# Minibinder substitutions against benzoyl-CoA oxygenase component A

A tryptophan on a helix, near an exposed strand edge, marked the modelled binding site on benzoyl-CoA oxygenase component A from Pseudomonadota. The binder was an 81-residue minibinder rich in strands. All structures and binding outcomes here were computed, not measured.

Target sequence: MCDLKVGDKVQVIGPFGASFLMPNHPRSHIVMICTGTGSAPMRAMTEWRRRLRASGKFESGKLMLFFGARTQSELPYFGPLQSLPKDFIDINFAFSRTPGSPKRYVQDVMRERAADLAPLLQDPNAYFYVCGLKAMEEGVVMALHDVARNAGLNWEAIGQALKREGRLHLETY

Starting binder sequence: DSRYEVYGVFEYEFDGERRFAFLLEIEHEGRVTAFIVMVERSDLRDEVTLVVEFDREGRNRFRVDFRLDRRGELEVDVRRV

Computed backbone of the complex, before any changes:
Amino acid sequence: MCDLKVGDKVQVIGPFGASFLMPNHPRSHIVMICTGTGSAPMRAMTEWRRRLRASGKFESGKLMLFFGARTQSELPYFGPLQSLPKDFIDINFAFSRTPGSPKRYVQDVMRERAADLAPLLQDPNAYFYVCGLKAMEEGVVMALHDVARNAGLNWEAIGQALKREGRLHLETY
Amino acid sequence: DSRYEVYGVFEYEFDGERRFAFLLEIEHEGRVTAFIVMVERSDLRDEVTLVVEFDREGRNRFRVDFRLDRRGELEVDVRRV
């Protein structure tokens, strides 16, 4: 019903805040990476995927969330997120200040998921969205580099393709 | 000939500023494009404009204006330009 075709271009012009363009095809993989309140755009994105599936416009593709915070108690949406079906969203928390536990950041959890992320780096239908602190972005990019390197992939080519193909979206400060 | 929908509206903090994050979906001539839009609440005291082009020929350009209504809730208007 409402798909962009290959070759369609979408451009945003003018002063405004920020925007993330969503892929308009039924087979996208969506990887969401955020810290703290940077989860709000990811909640909107999760709702987008939910509506896409409910409308019958979804065929296949992962919805993955890497969500970093100091502790579990600081996540006002932790309960609602955990209630979502596991076959709908793959949620990966990283808590940096849980007493009695080592610090964990989203980039650490991403490295643990390297087997799942490496194929996505090469997949033209896989899209990455990052929202939060600039320091988190730096760690995320390094983790993606490590994932690529350990899988025998050329990171320079992967990184350039992600940017050129509009598959990496960043809103950090 | 053009329709839009706004949903999934969340207010949050980003770099010390209050923001709205929401999904904007625009349908034109059977084609649908979706964006997650993030705007600062302080910018919505004045109207904020976003221009969306679907192709470079300029025939499919949309102006999206954001503001707060008198109740402090987000109002979005979309029109072809």

Each candidate was made from, and compared with, the best design so far, called the working design. Substitutions were carried forward only where stated.

## 1. R19H/R56L

Predicted binding after R19H/R56L was far worse than that of the starting design. Binder Arg19, on strand 3, had formed a salt bridge with target Glu171, while loop residue Arg56 only grazed target Lys9. No reliable pose emerged. A shorter, mostly neutral histidine probably lost the bridge, though neither substitution was tested alone.

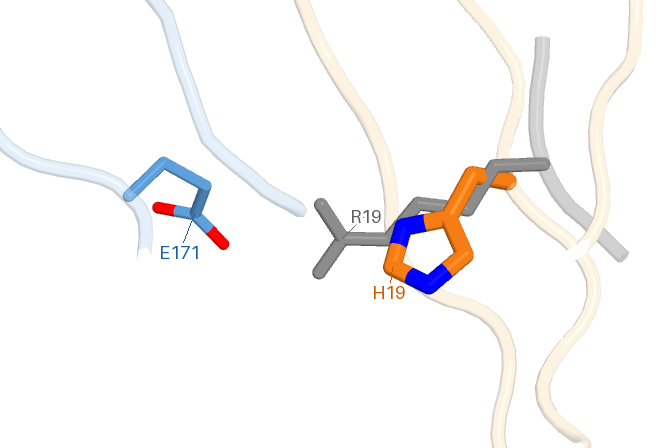
R19H overlaid on the earlier pose near Glu171, with the old side chain gray, the new one orange and target residues blue. Dashes in these pictures mark polar contacts in a single prediction; some don't hold up in repeat predictions, and the text doesn't count them.

## 2. M38R

With M38R, modelled binding deteriorated sharply. Binder Met38, on strand 4, had paired its backbone with target Ala18 and packed against Ala18, Ser19, Phe20 and Pro41. The candidate could not be placed with confidence, plausibly because this largely nonpolar pocket could not accommodate a charge.

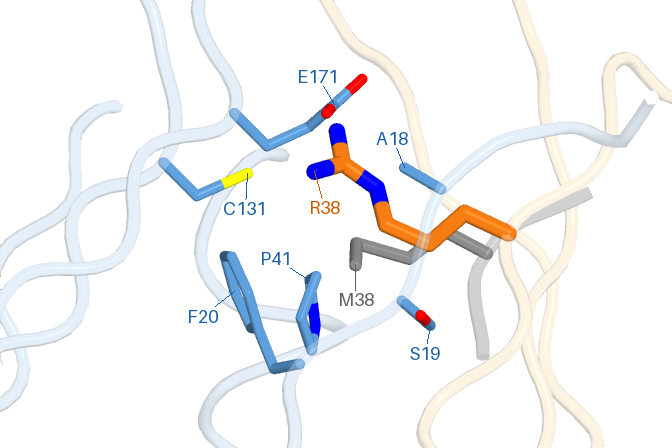
M38R overlaid on the earlier pose near target Ala18, Phe20 and Pro41.

## 3. V32Y

V32Y made a better predicted binder and entered the working design. Binder Val32, on strand 4, had scarcely reached target Asn24. Tyrosine made a backbone hydrogen bond to Asn24, hydrogen-bonded to Trp48 and lay against Leu52 and Lys57, so its reach likely helped. Binder Glu25 and Glu27 also gained contacts with target Arg51 and Lys57, respectively.

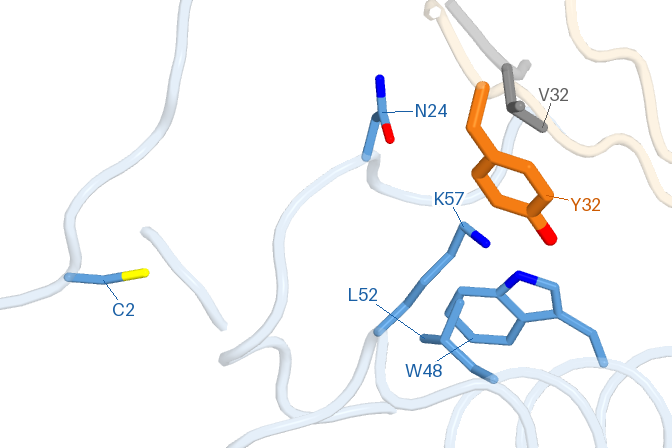
V32Y beside target Asn24, Trp48, Leu52 and Lys57.

## 4. F54T

For F54T, computed binding fell far below the working design's. Binder Phe54, in a loop, had rested on target Val10, and threonine left no dependable pose. That hydrophobic contact may have mattered in this background.

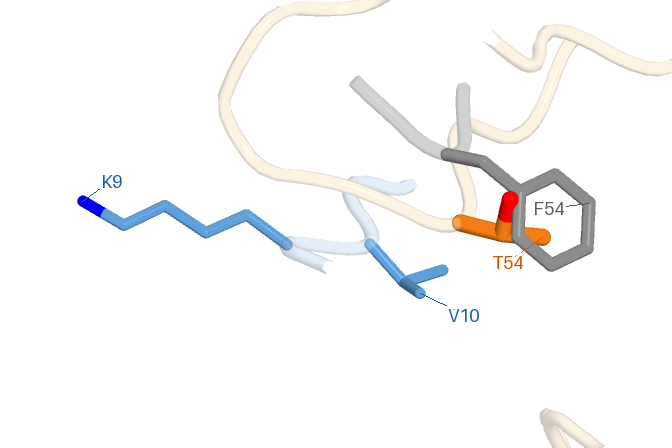
F54T overlaid on the earlier pose near target Lys9 and Val10.

## 5. Y7F/E25N/V48L/F54L

Y7F/E25N/V48L/F54L left the predicted interaction about as strong as before. Binder Phe7 gave up tyrosine's hydrogen bond to target Arg51 but packed against Glu47, Trp48 and Arg51, while binder Asn25 lost the salt bridge to Arg51. Binder Leu48 and Leu54 preserved contacts with target Phe16 and Val10. New packing may have offset the polar losses.

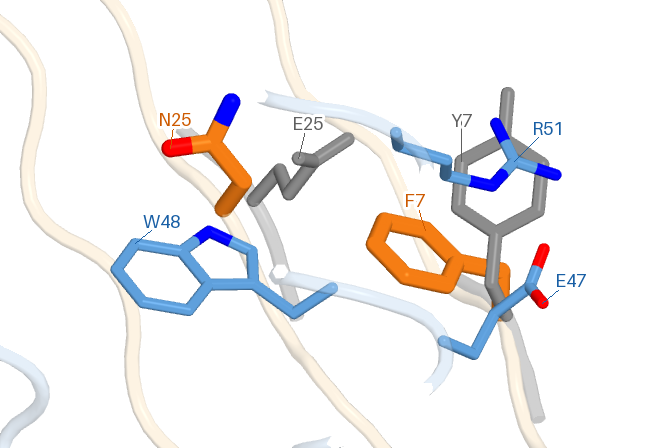
Y7F/E25N beside target Glu47, Trp48 and Arg51.

## 6. F14W/L23V/A34L/M38V

Under F14W/L23V/A34L/M38V, interaction was predicted to be strongly disfavoured. Binder Phe14 had sat against target Cys131, Glu171, Thr172 and Tyr173, binder Leu23 against Glu47 and Trp48, and binder Ala34 against Met22. Resizing these and Met38 together perhaps spoiled the fit, but no credible pose remained to show how.

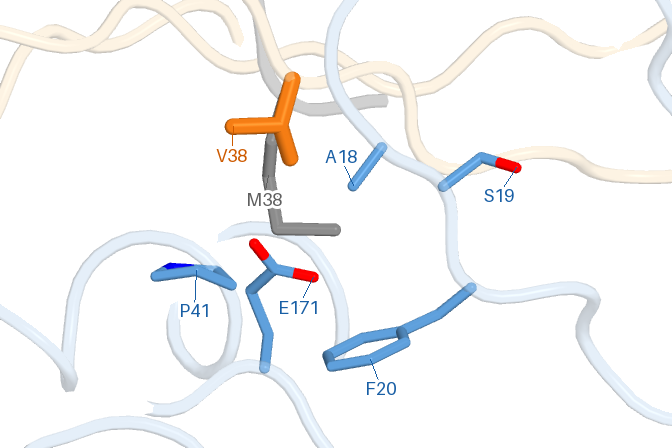
M38V overlaid on the earlier pose near target Ala18, Phe20 and Pro41.

## 7. F10E/A34S/M38A/E53S

Expected binding after F10E/A34S/M38A/E53S was far worse. The binder docked differently: its residue 34 switched backbone partner from target Met22 to Phe16, residue 38 switched from Ala18 to Gln11, and residue 53 lost its pairing with Gln11. Binder residue 10 moved from target Arg43 and Ala44 to Tyr77. The original strand 4 side chains may have helped set the register.

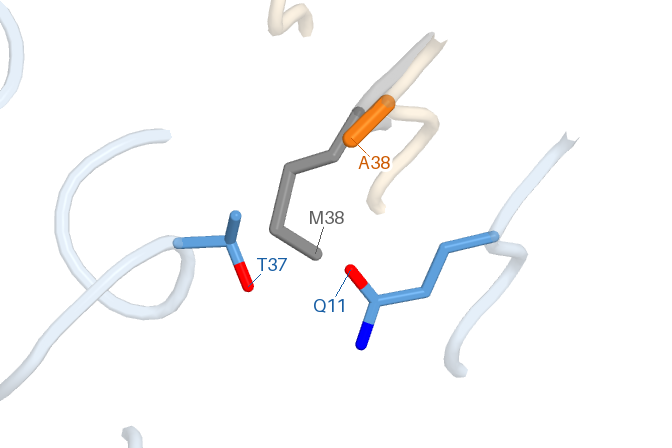
M38A near target Gln11 and Thr37, with the old binder overlaid on the new pose.

## 8. E5D/F14I/E27S/F54I

With E5D/F14I/E27S/F54I, modelled binding deteriorated greatly. Binder Glu5 and Glu27 had formed salt bridges with target Arg51 and Lys57, and both phenylalanines had supplied packing. No trustworthy pose resulted, so the effects of shorter polar residues and branched isoleucines could not be separated.

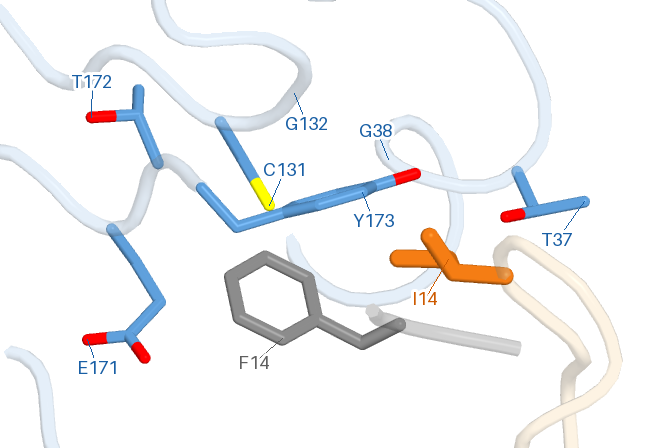
F14I overlaid on the earlier pose near target Cys131, Glu171 and Tyr173.

## 9. R31E

R31E made a much poorer predicted binder. Binder Arg31, on strand 4, had formed a salt bridge with target Asp8, whereas glutamate found no lasting partner. The pose shifted, and contacts with target Cys131, Lys57 and Phe16 were lost elsewhere. The bridge may have steadied this version of the binder.

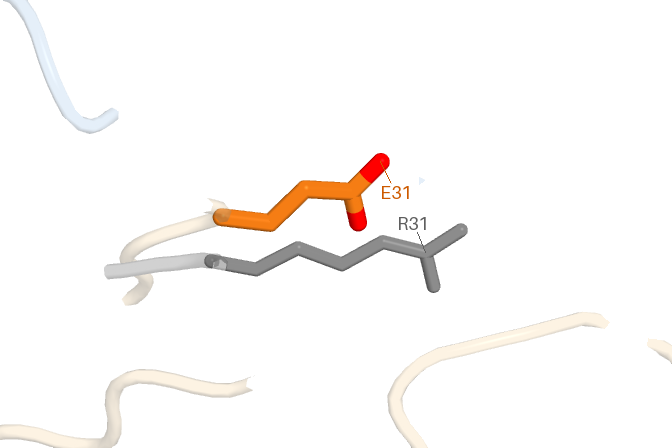
R31E, with the old binder overlaid on the new pose and no target residue near enough to draw.

## 10. Y32F

For Y32F, computed binding dropped steeply, leaving no convincing pose. Phenylalanine lacks the hydroxyl of binder Tyr32, which had hydrogen-bonded to target Trp48. A large ring here perhaps paid off only with that polar anchor.

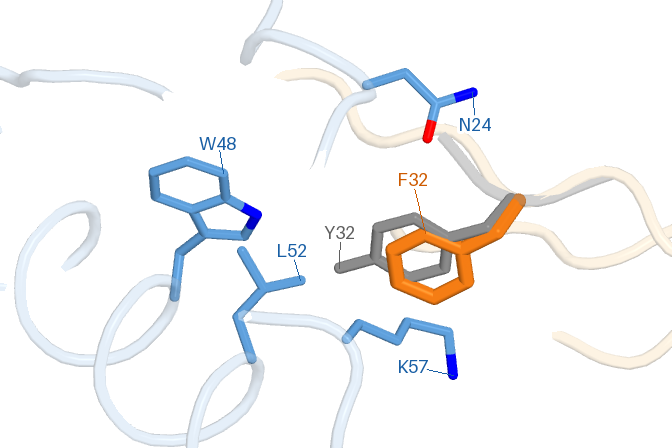
Y32F overlaid on the earlier pose near target Asn24, Trp48, Leu52 and Lys57.

## 11. F10Y/E13D/A34I/M38L

F10Y/E13D/A34I/M38L severely undermined the predicted interaction. On binder strand 2, Phe10 had lain against target Arg43 and Ala44, and Glu13 had made a backbone hydrogen bond to target Thr37. Branched replacements for binder Ala34 and Met38 may have disturbed strand pairing, but the pose was too uncertain to tell.

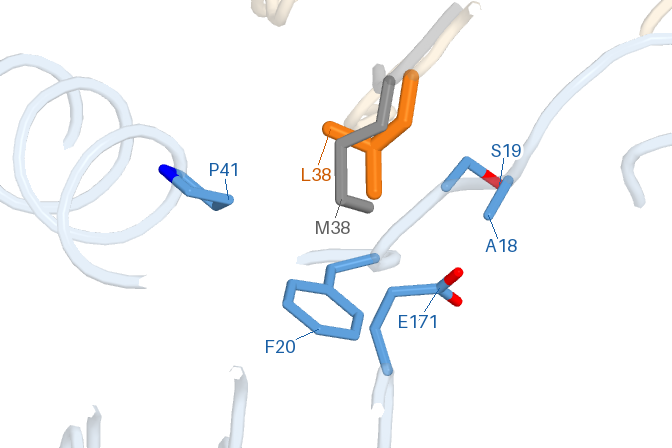
M38L overlaid on the earlier pose near target Ala18, Phe20 and Pro41.

## 12. F10Q/F14V/Y32S/I36M

Under F10Q/F14V/Y32S/I36M, modelled interaction was heavily disfavoured. Binder Ile36 had paired with target Phe20 and nestled among Met22, Pro41, Ala44 and Met45. In the shifted pose, Met36 paired with target Ile13 instead. Binder Val14 held no stable contact, Ser32 lost tyrosine's hydrogen bonds, and Gln10 moved to target Ala40, Pro76 and Tyr77. Several anchors apparently went at once.

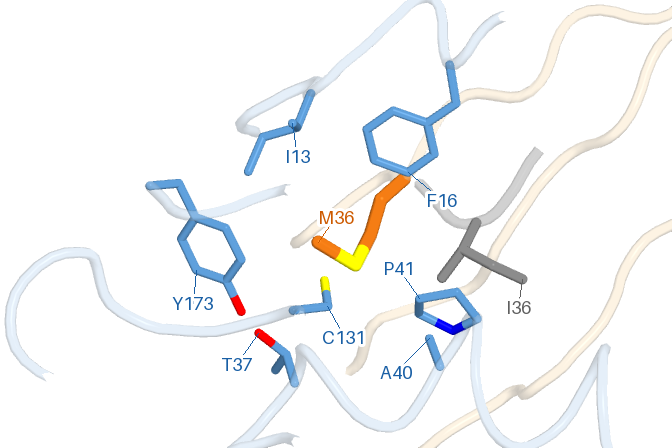
I36M beside target Ile13, Phe16, Pro41, Cys131 and Tyr173.

## 13. F35E/V52F

Predicted binding after F35E/V52F was far worse, with no well-defined pose. Binder Phe35 had covered target Val12 and Leu21, a nonpolar patch ill suited to glutamate. Binder Val52 had only brushed target Val10 and Gln11, though added bulk there could also have contributed.

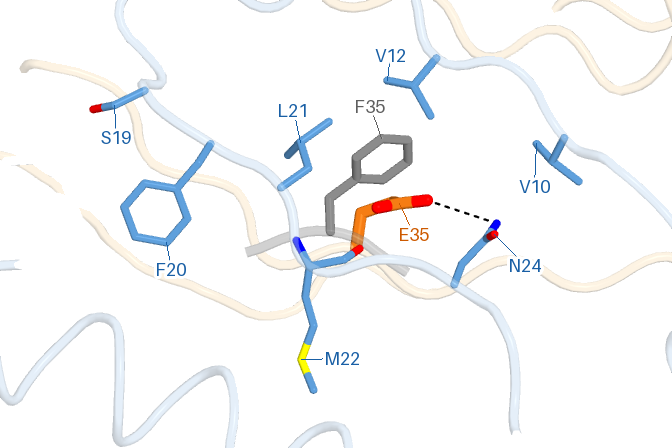
F35E near target Val10, Val12 and Leu21.

## 14. F14L/V51I

With F14L/V51I, expected binding stayed about the same. Binder Leu14 kept target Tyr173 and met Gly132 and Leu133, while binder Ile51 retained pairing and packing with target Ile13. Binder Arg19 exchanged its Glu171 salt bridge for contact with Tyr173. An aromatic ring at position 14 thus seemed dispensable.

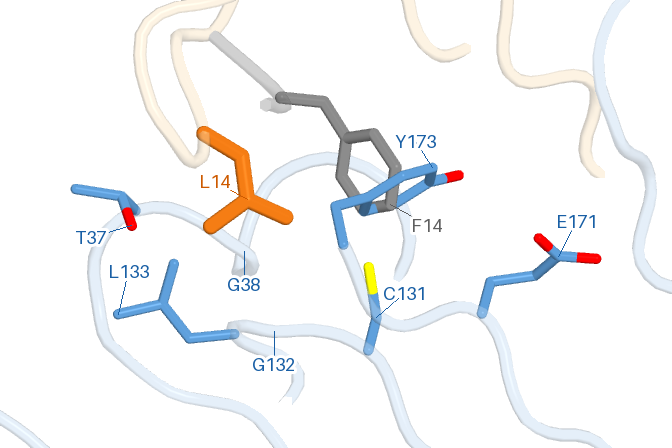
F14L beside target Gly132, Leu133, Glu171 and Tyr173.

## 15. F10E/R31E

F10E/R31E made a better predicted binder, and both substitutions were carried forward. Where binder Phe10 had merely packed, Glu10 formed a salt bridge with target Arg43, hydrogen-bonded to Tyr77 and touched Ala40. Binder Glu31 again had no regular partner, and salt bridges to target Asp8, Arg51 and Lys57 were lost. Since R31E alone had fared far worse, the gain pointed to Glu10, which had not formed this bridge in the different pose of candidate 7.

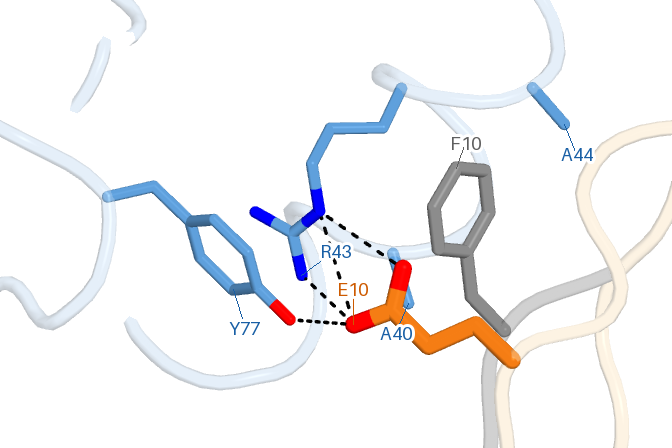
F10E beside target Ala40, Arg43, Ala44 and Tyr77.

## 16. L50V

For L50V, computed binding declined. Binder Leu50, on strand 5, had spanned target Val12 and Phe16, but the shorter valine reached only Phe16. A new contact between binder Phe66 and target Phe16 apparently did not compensate.

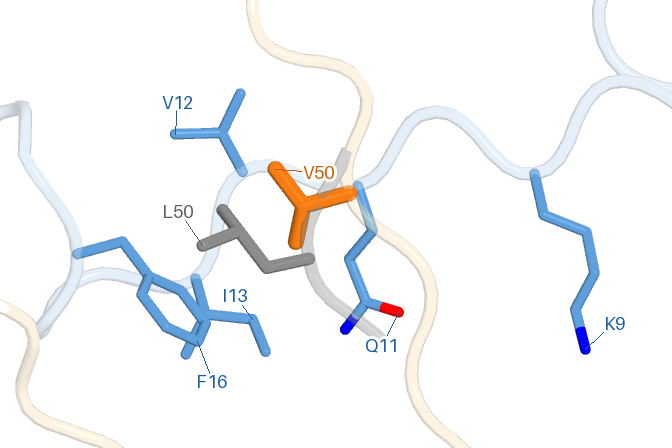
L50V beside target Val12 and Phe16.

## 17. Y32V/V37F/D43A/F54T

Y32V/V37F/D43A/F54T reinforced the predicted interaction, and all four were kept. In a shifted pose, binder Phe37 on strand 4 met target Ser19, and binder Ala43 in helix 1 met target Phe16, where their predecessors had made only glancing contacts. Binder Val32 gave up tyrosine's hydrogen bonds, while Tyr7 gained packing against target Glu47 and Trp48, and Glu5 regained target Arg51.

Binder Thr54 made no consistent contact, but Phe54 had by then only skimmed the target, which may explain the contrast with candidate 4. No single substitution could be credited.

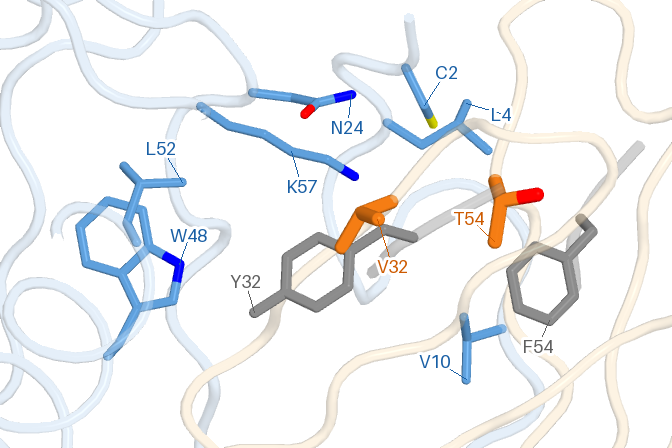
Y32V/F54T with target Val10, Asn24, Trp48 and Lys57.

## Overall design and target preferences

Candidate 17 was the overall best, with predicted binding far better than the start. It carried F10E/R31E/V37F/D43A/F54T, position 32 having returned to valine.

Final binder sequence: DSRYEVYGVEEYEFDGERRFAFLLEIEHEGEVTAFIFMVERSALRDEVTLVVETDREGRNRFRVDFRLDRRGELEVDVRRV

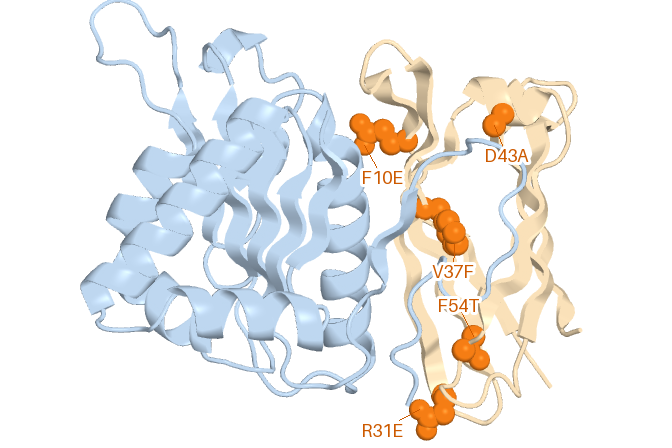
The final complex, with the target pale blue, the binder pale orange and side chains that differ from the start as orange spheres.

The predictions favoured a binder strand paired, through positions 34, 36, 38 and 40, with target Met22, Phe20, Ala18 and Phe16. Nonpolar side chains lined it: a small Ala34, then Phe35, Ile36, Phe37 and a flexible Met38. Around it, they favoured glutamate at binder position 10 for target Arg43, phenylalanine or leucine at 14 for target Tyr173, and leucine over valine at 50 near target Phe16. Binder Glu5, an aromatic residue 7 and Leu23 covered the target helix around Trp48 and Arg51, and binder Arg19 faced target Glu171.

The substitutions to avoid were arginine at 38, phenylalanine in place of Tyr32 and, less certainly, an acid at 35 or several resized core residues at once. R31E and F54T were costly alone and were predicted to be acceptable only alongside new contacts elsewhere.